# Fitting a nanobody to a helical patch on ribonuclease VapC

This site on ribonuclease VapC poses a mixed chemical problem. Its mostly helical surface sets hydrophobic side chains beside acidic, basic and small polar ones, so a binder has to cover nonpolar surface without stranding polar groups away from water.

Target sequence: MLKYLLDTNVVSELRKVGDGKADANVTKWVGAQDSNDLFISAITILEIERGILTIQRRDAAQGSRLRGWMDSRVRPEFAERVLPIDDAIATRCAHLHIPDRRNEADALIAATALVHGLTVVTRNVQDFDDTGVIVVDPWQD

Starting nanobody: QLQLVESGGGLVQAGGSMRLSCAASRNFVGYDMGWHRQAPGKQRELVAKIYFLITSYADSVKGRFTISRDNTKNTVYLQMNSLKVEDTAVYYCAALDKRERETYWGQGTQVTVSS

Numbering runs sequentially along each chain, not by an antibody scheme. All structures and outcomes here were computed, and none was tested at the bench. Each variant carried one swap in the binder and was compared with the parent sequence, meaning the best design up to that point.

## 1. L53A

For L53A, the model predicted greatly impaired binding. In the parent, this CDR2 leucine rested against target L14, R73 and E77. With alanine, the binder could not be placed reliably. A lone methyl group probably could not reach the nonpolar surface that leucine had covered.

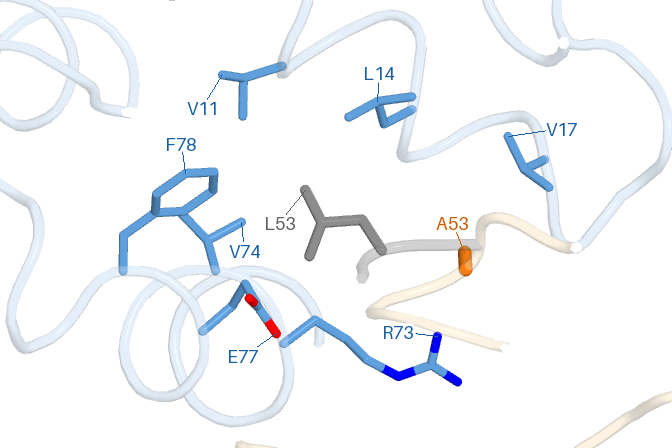
L53A, with the old side chain in gray, the new one in orange, and target residues including L14, R73 and E77 in blue. Here and below, any dashes link polar atoms that lie close in one sampled model; the text follows the consensus of the predictions, so the two can differ.

## 2. Y51N

Y51N was predicted to be unfavorable for binding. The CDR2 tyrosine had lain against target G31 and S35 and hydrogen-bonded to the backbone of Q33 and S35. The variant gave no dependable pose. Asparagine can also form hydrogen bonds, but presumably lacked the ring's reach and flat surface.

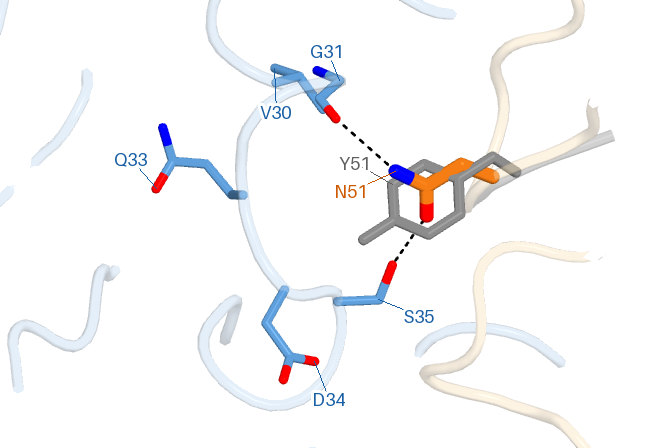
Y51N beside target G31, Q33 and S35.

## 3. V29D

Once V29D was made, the predicted interaction stayed about as strong as the parent's. This CDR1 valine had only grazed target S35, N36 and R81, and aspartate made no lasting contact, so there was apparently little to lose. The swap was not kept.

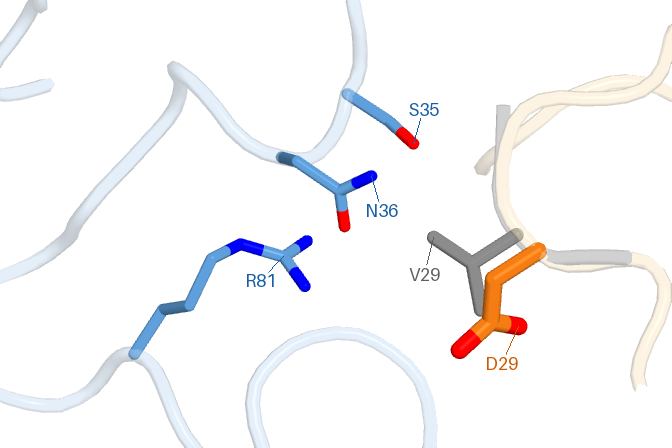
V29D near target S35, N36 and R81.

## 4. L53R

According to the prediction, L53R made the binder much worse at holding the target. Leucine's contacts with target L14, R73 and E77 gave way to an uncertain pose. Arginine might in principle pair with E77, but a charge beside L14 and the positive R73 was probably a poor trade for hydrophobic packing.

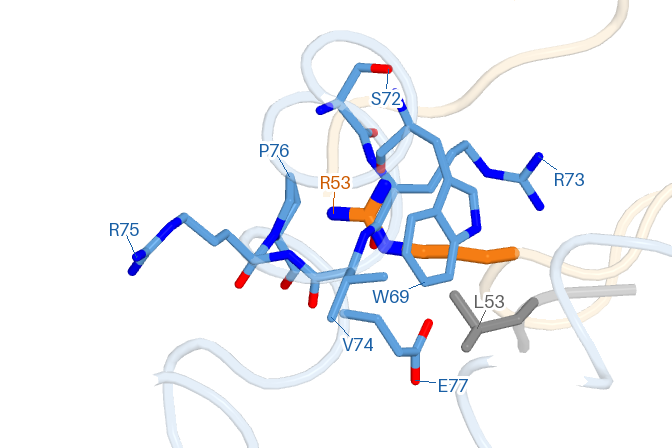
L53R laid onto the earlier design's pose, near target R73, V74 and E77.

## 5. Y31F

Y31F yielded a tighter binder in the model and was carried into the parent sequence. Neither ring at this CDR1 position touched the target consistently, but the backbone of binder V29 gained a hydrogen bond to target N36. Removing the hydroxyl may have let the loop settle differently.

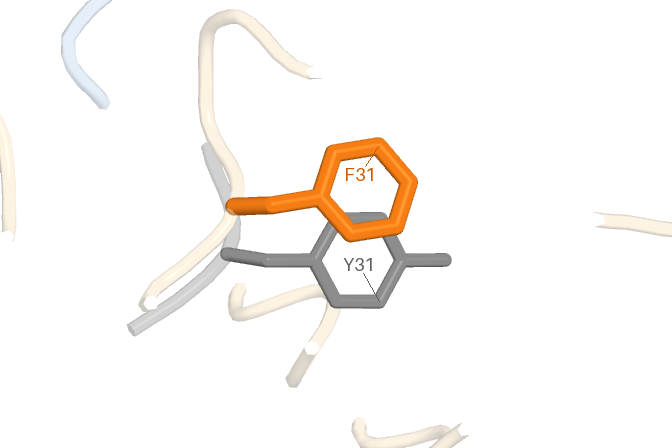
Y31F, with no target residue close enough to be drawn.

## 6. I54T

The model returned sharply impaired binding for I54T. The CDR2 isoleucine had packed against target T27 and V30, whereas the variant had no convincing placement. Threonine keeps the branched shape but is shorter and carries a hydroxyl, which suggests that this contact needed nonpolar bulk.

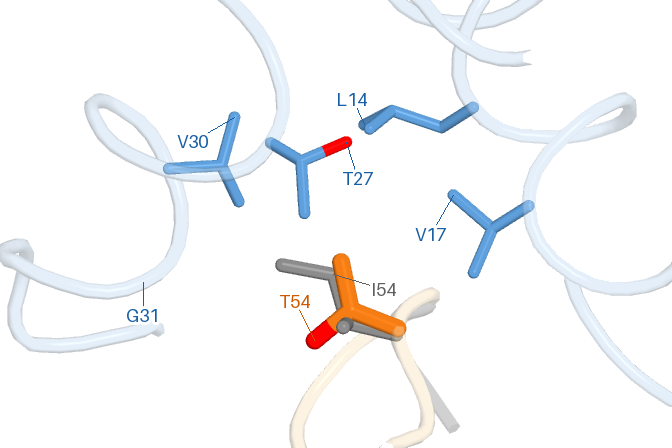
I54T with target L14, T27 and V30.

## 7. F52Y

F52Y was computed to be highly unfavorable for binding. This CDR2 phenylalanine sat among target L6, L14, V30, S35, L38, E77 and F78, a largely hydrophobic pocket. No reliable complex emerged with tyrosine, whose hydroxyl probably lacked either room or a hydrogen-bond partner.

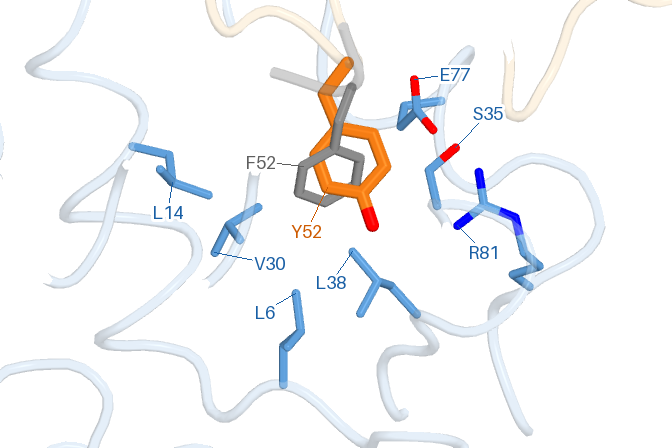
F52Y laid onto the earlier design's pose, among target L6, L14, V30 and L38.

## 8. F52V

With F52V in place, the predicted interaction was strengthened, and this variant became the parent. Of the ring's partners, valine kept only target V30, S35 and L38. Elsewhere, however, binder V29 now packed against target S35, binder L53 reached target V74, and the backbone of binder I67, in the framework, hydrogen-bonded to target R73. A compact hydrophobe may have let the surrounding surfaces sit closer together.

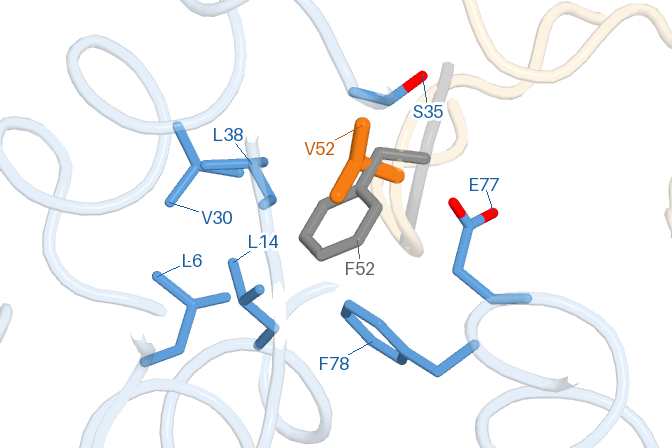
F52V amid target V30, S35, L38 and F78.

## 9. I50Q

I50Q left the binder worse at holding the target, according to the prediction. Both side chains at this CDR2 position merely brushed target R73. Yet binder V29 lost its packing against target S35 and N36, and binder I67 lost its backbone hydrogen bond to R73. Isoleucine may therefore have helped by positioning other residues.

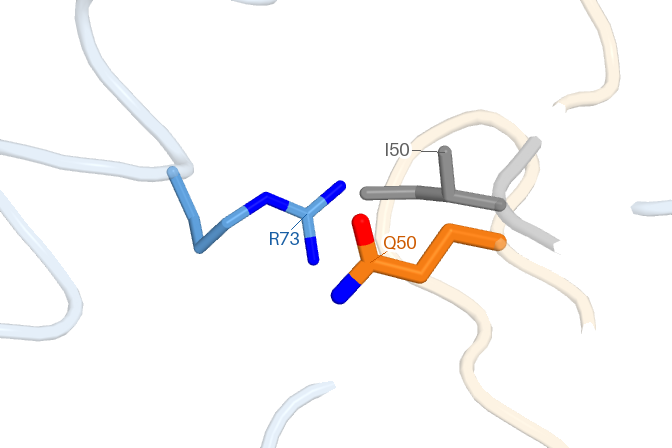
I50Q next to target R73.

## 10. Y51G

Applied to this parent, Y51G yielded a far looser binder in the model. Glycine left no side chain to replace tyrosine's contacts with target G31, Q33 and S35, and the pose became uncertain. Extra flexibility in CDR2 may have added to the cost.

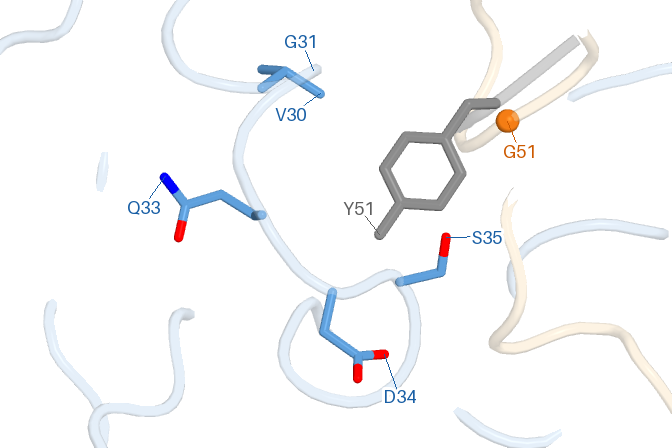
Y51G alongside target G31, Q33 and S35.

## 11. F28I

The model's output for F28I was greatly improved binding, and the swap joined the parent sequence. Neither residue at this CDR1 position kept contact with the target. A salt bridge between binder R69, in the framework, and target E77, seen in the starting design but missing from the immediate parent, reappeared. A change in loop packing is plausible, but the contacts do not fully explain so large a gain.

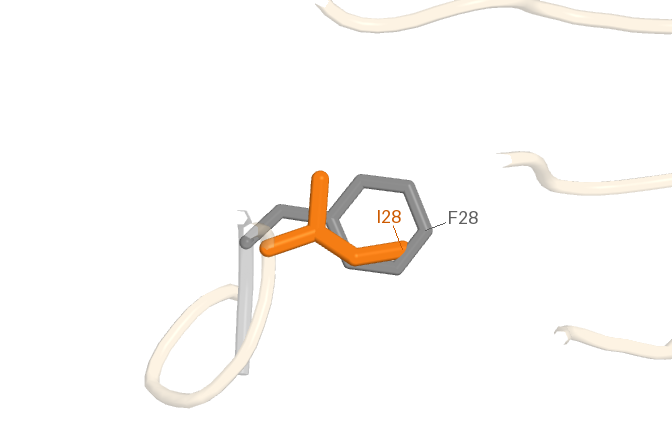
F28I, with no target residue near enough to show.

## 12. V52S

V52S was predicted to be very unfavorable for binding. Where valine had packed against target V30, S35 and L38, serine only skimmed V30, S35 and E77. Binder N71 gained a hydrogen bond to target E77, but CDR1 lost its backbone hydrogen bonds to target S35 and N36 and its packing against R81. Serine was probably too small and polar for the pocket.

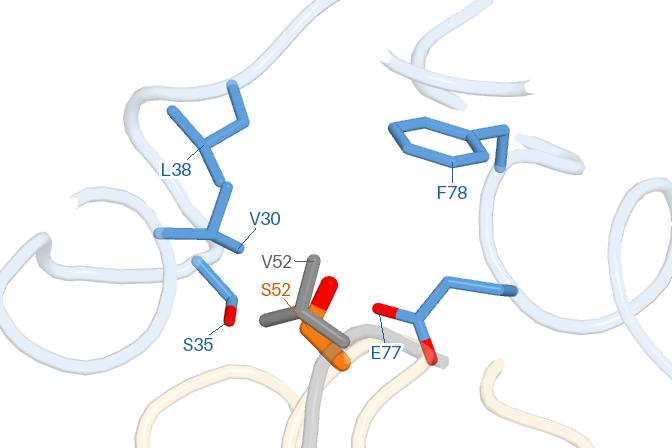
V52S with target V30, S35, L38 and E77.

## 13. L53E

Once L53E was made, the modelled interaction was severely undermined. Leucine by now contacted target L14, R73, V74, E77 and F78, and glutamate gave no trustworthy pose. Burying a carboxylate among hydrophobic residues and next to E77 likely outweighed any attraction to R73.

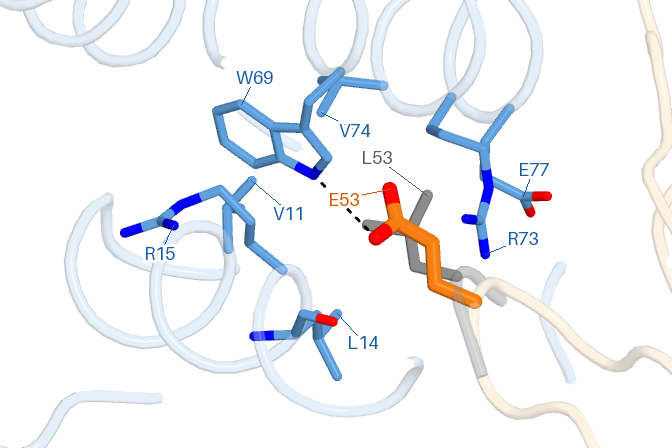
L53E among target L14, R73, V74 and E77.

## 14. V52A

By the prediction, V52A made the binder far worse at holding the target. Valine's packing against target V30, S35 and L38 dwindled to glancing contact with V30, S35 and E77. The backbone of binder V29 gained a hydrogen bond to target S35, but CDR1 suffered the same losses as with serine. Since alanine is nonpolar, lost volume alone seemed enough to do the damage.

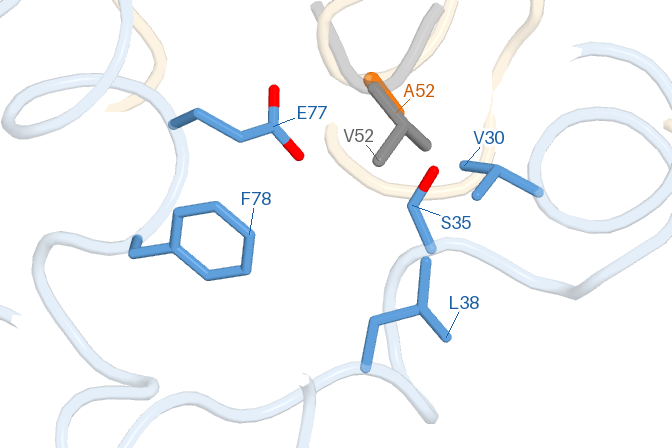
V52A facing target V30, S35 and L38.

## 15. V52H

V52H produced a much looser binder in the calculation. Valine's fit against target V30, S35 and L38 was replaced by no well-defined complex. Size alone was an unlikely cause, because the larger phenylalanine had been accommodated earlier. Histidine's polar ring nitrogens were the more probable problem.

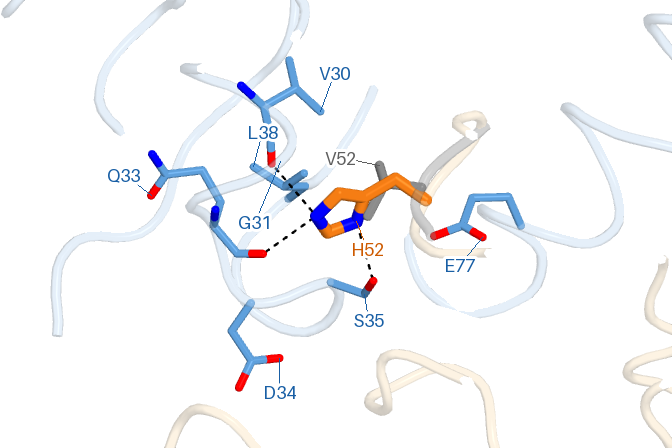
V52H near target V30, S35 and L38.

## 16. V52Y

For V52Y, the model predicted heavily impaired binding. With tyrosine in valine's place beside target V30, S35 and L38, the binder again could not be placed with confidence. Tyrosine had now fared badly in two backgrounds, consistent with a pocket that disfavors a bulky ring with a polar tip.

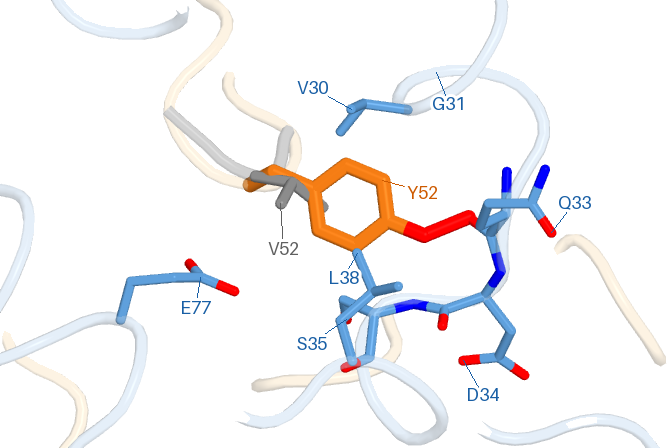
V52Y beside target V30, S35 and L38.

## 17. Y51L

Y51L was computed to be strongly unfavorable for binding. Tyrosine had covered target G31 and S35, while the leucine variant found no settled pose. Leucine offers hydrophobic bulk, but has neither a flat ring nor a hydroxyl to offer the target backbone at Q33 and S35. Along with asparagine and glycine, it suggested that tyrosine's combination of shape and hydrogen bonding mattered.

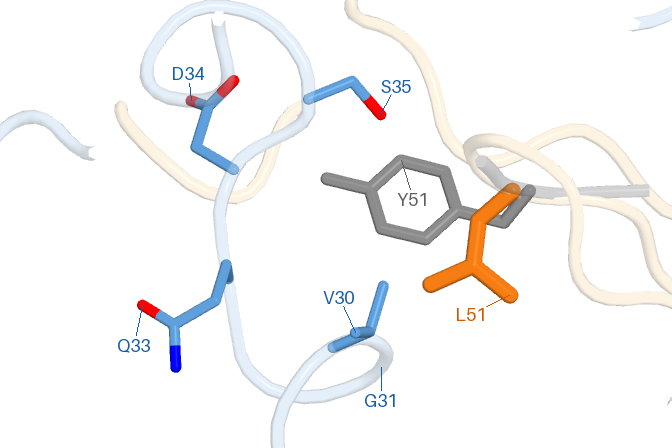
Y51L with target G31, Q33 and S35.

## 18. I50W

After I50W, the predicted interaction was much weaker. Tryptophan packed against target R73, which isoleucine had only grazed, and binder V52 gained contact with target E77. However, binder V29 lost its packing against target S35 and N36 and its backbone hydrogen bond to N36. The large ring may have won local contact by tilting CDR1 away.

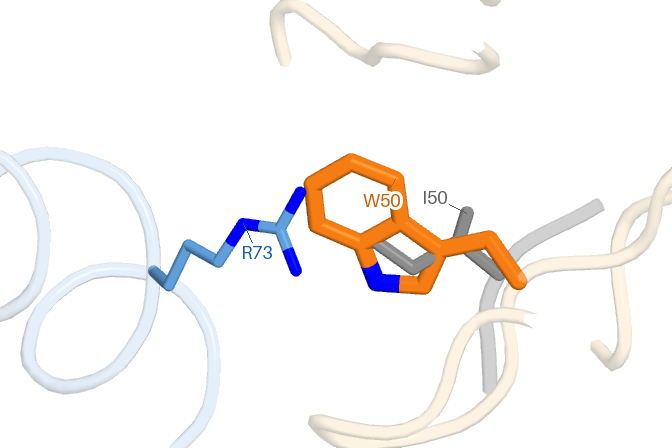
I50W beside target R73.

## The best design and what this target wants

The best design came from variant 11 and carried Y31F, F52V and F28I. It was predicted to bind far better than the start, with a confidently modelled interface.

Final sequence: QLQLVESGGGLVQAGGSMRLSCAASRNIVGFDMGWHRQAPGKQRELVAKIYVLITSYADSVKGRFTISRDNTKNTVYLQMNSLKVEDTAVYYCAALDKRERETYWGQGTQVTVSS

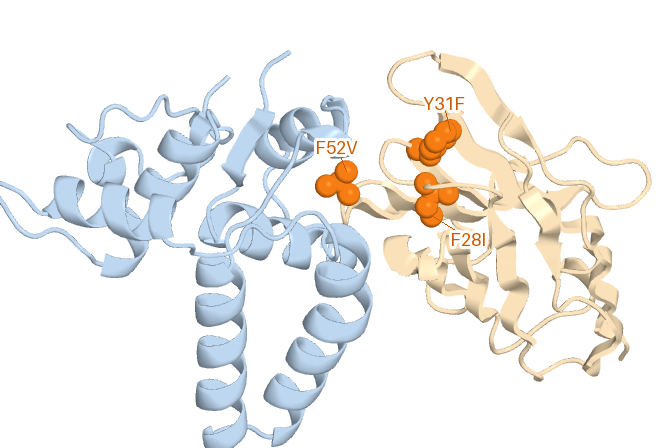
The whole final complex, with the target in pale blue, the binder in pale orange, and side chains that differ from the start as orange spheres.

The predictions favor an interface centered on the binder's CDR2. Position 51 does best as tyrosine, lying against target G31 and S35 and hydrogen-bonding to the nearby backbone. Position 52 needs a nonpolar side chain large enough to meet target V30 and L38, with valine preferred over phenylalanine. Binder L53 covers the patch around target L14, V74 and F78, and binder I54 meets target L14, T27 and V30.

Polar contacts surround that core in the model. The backbones of binder V29 and G30 hydrogen-bond to target N36 and S35, respectively. Binder R69 pairs with target E77, and binder R99, in CDR3, with target D34 and D37, although neither arginine was varied. The predictions also favor I28, F31 and I50 in the binder, probably for indirect support, since they touch the target little or not at all.

The swaps to avoid, by these predictions, are those that put polarity or charge at binder positions 52 to 54, shrink 52 or 53 to alanine, remove the ring at 51, or place glutamine or tryptophan at 50.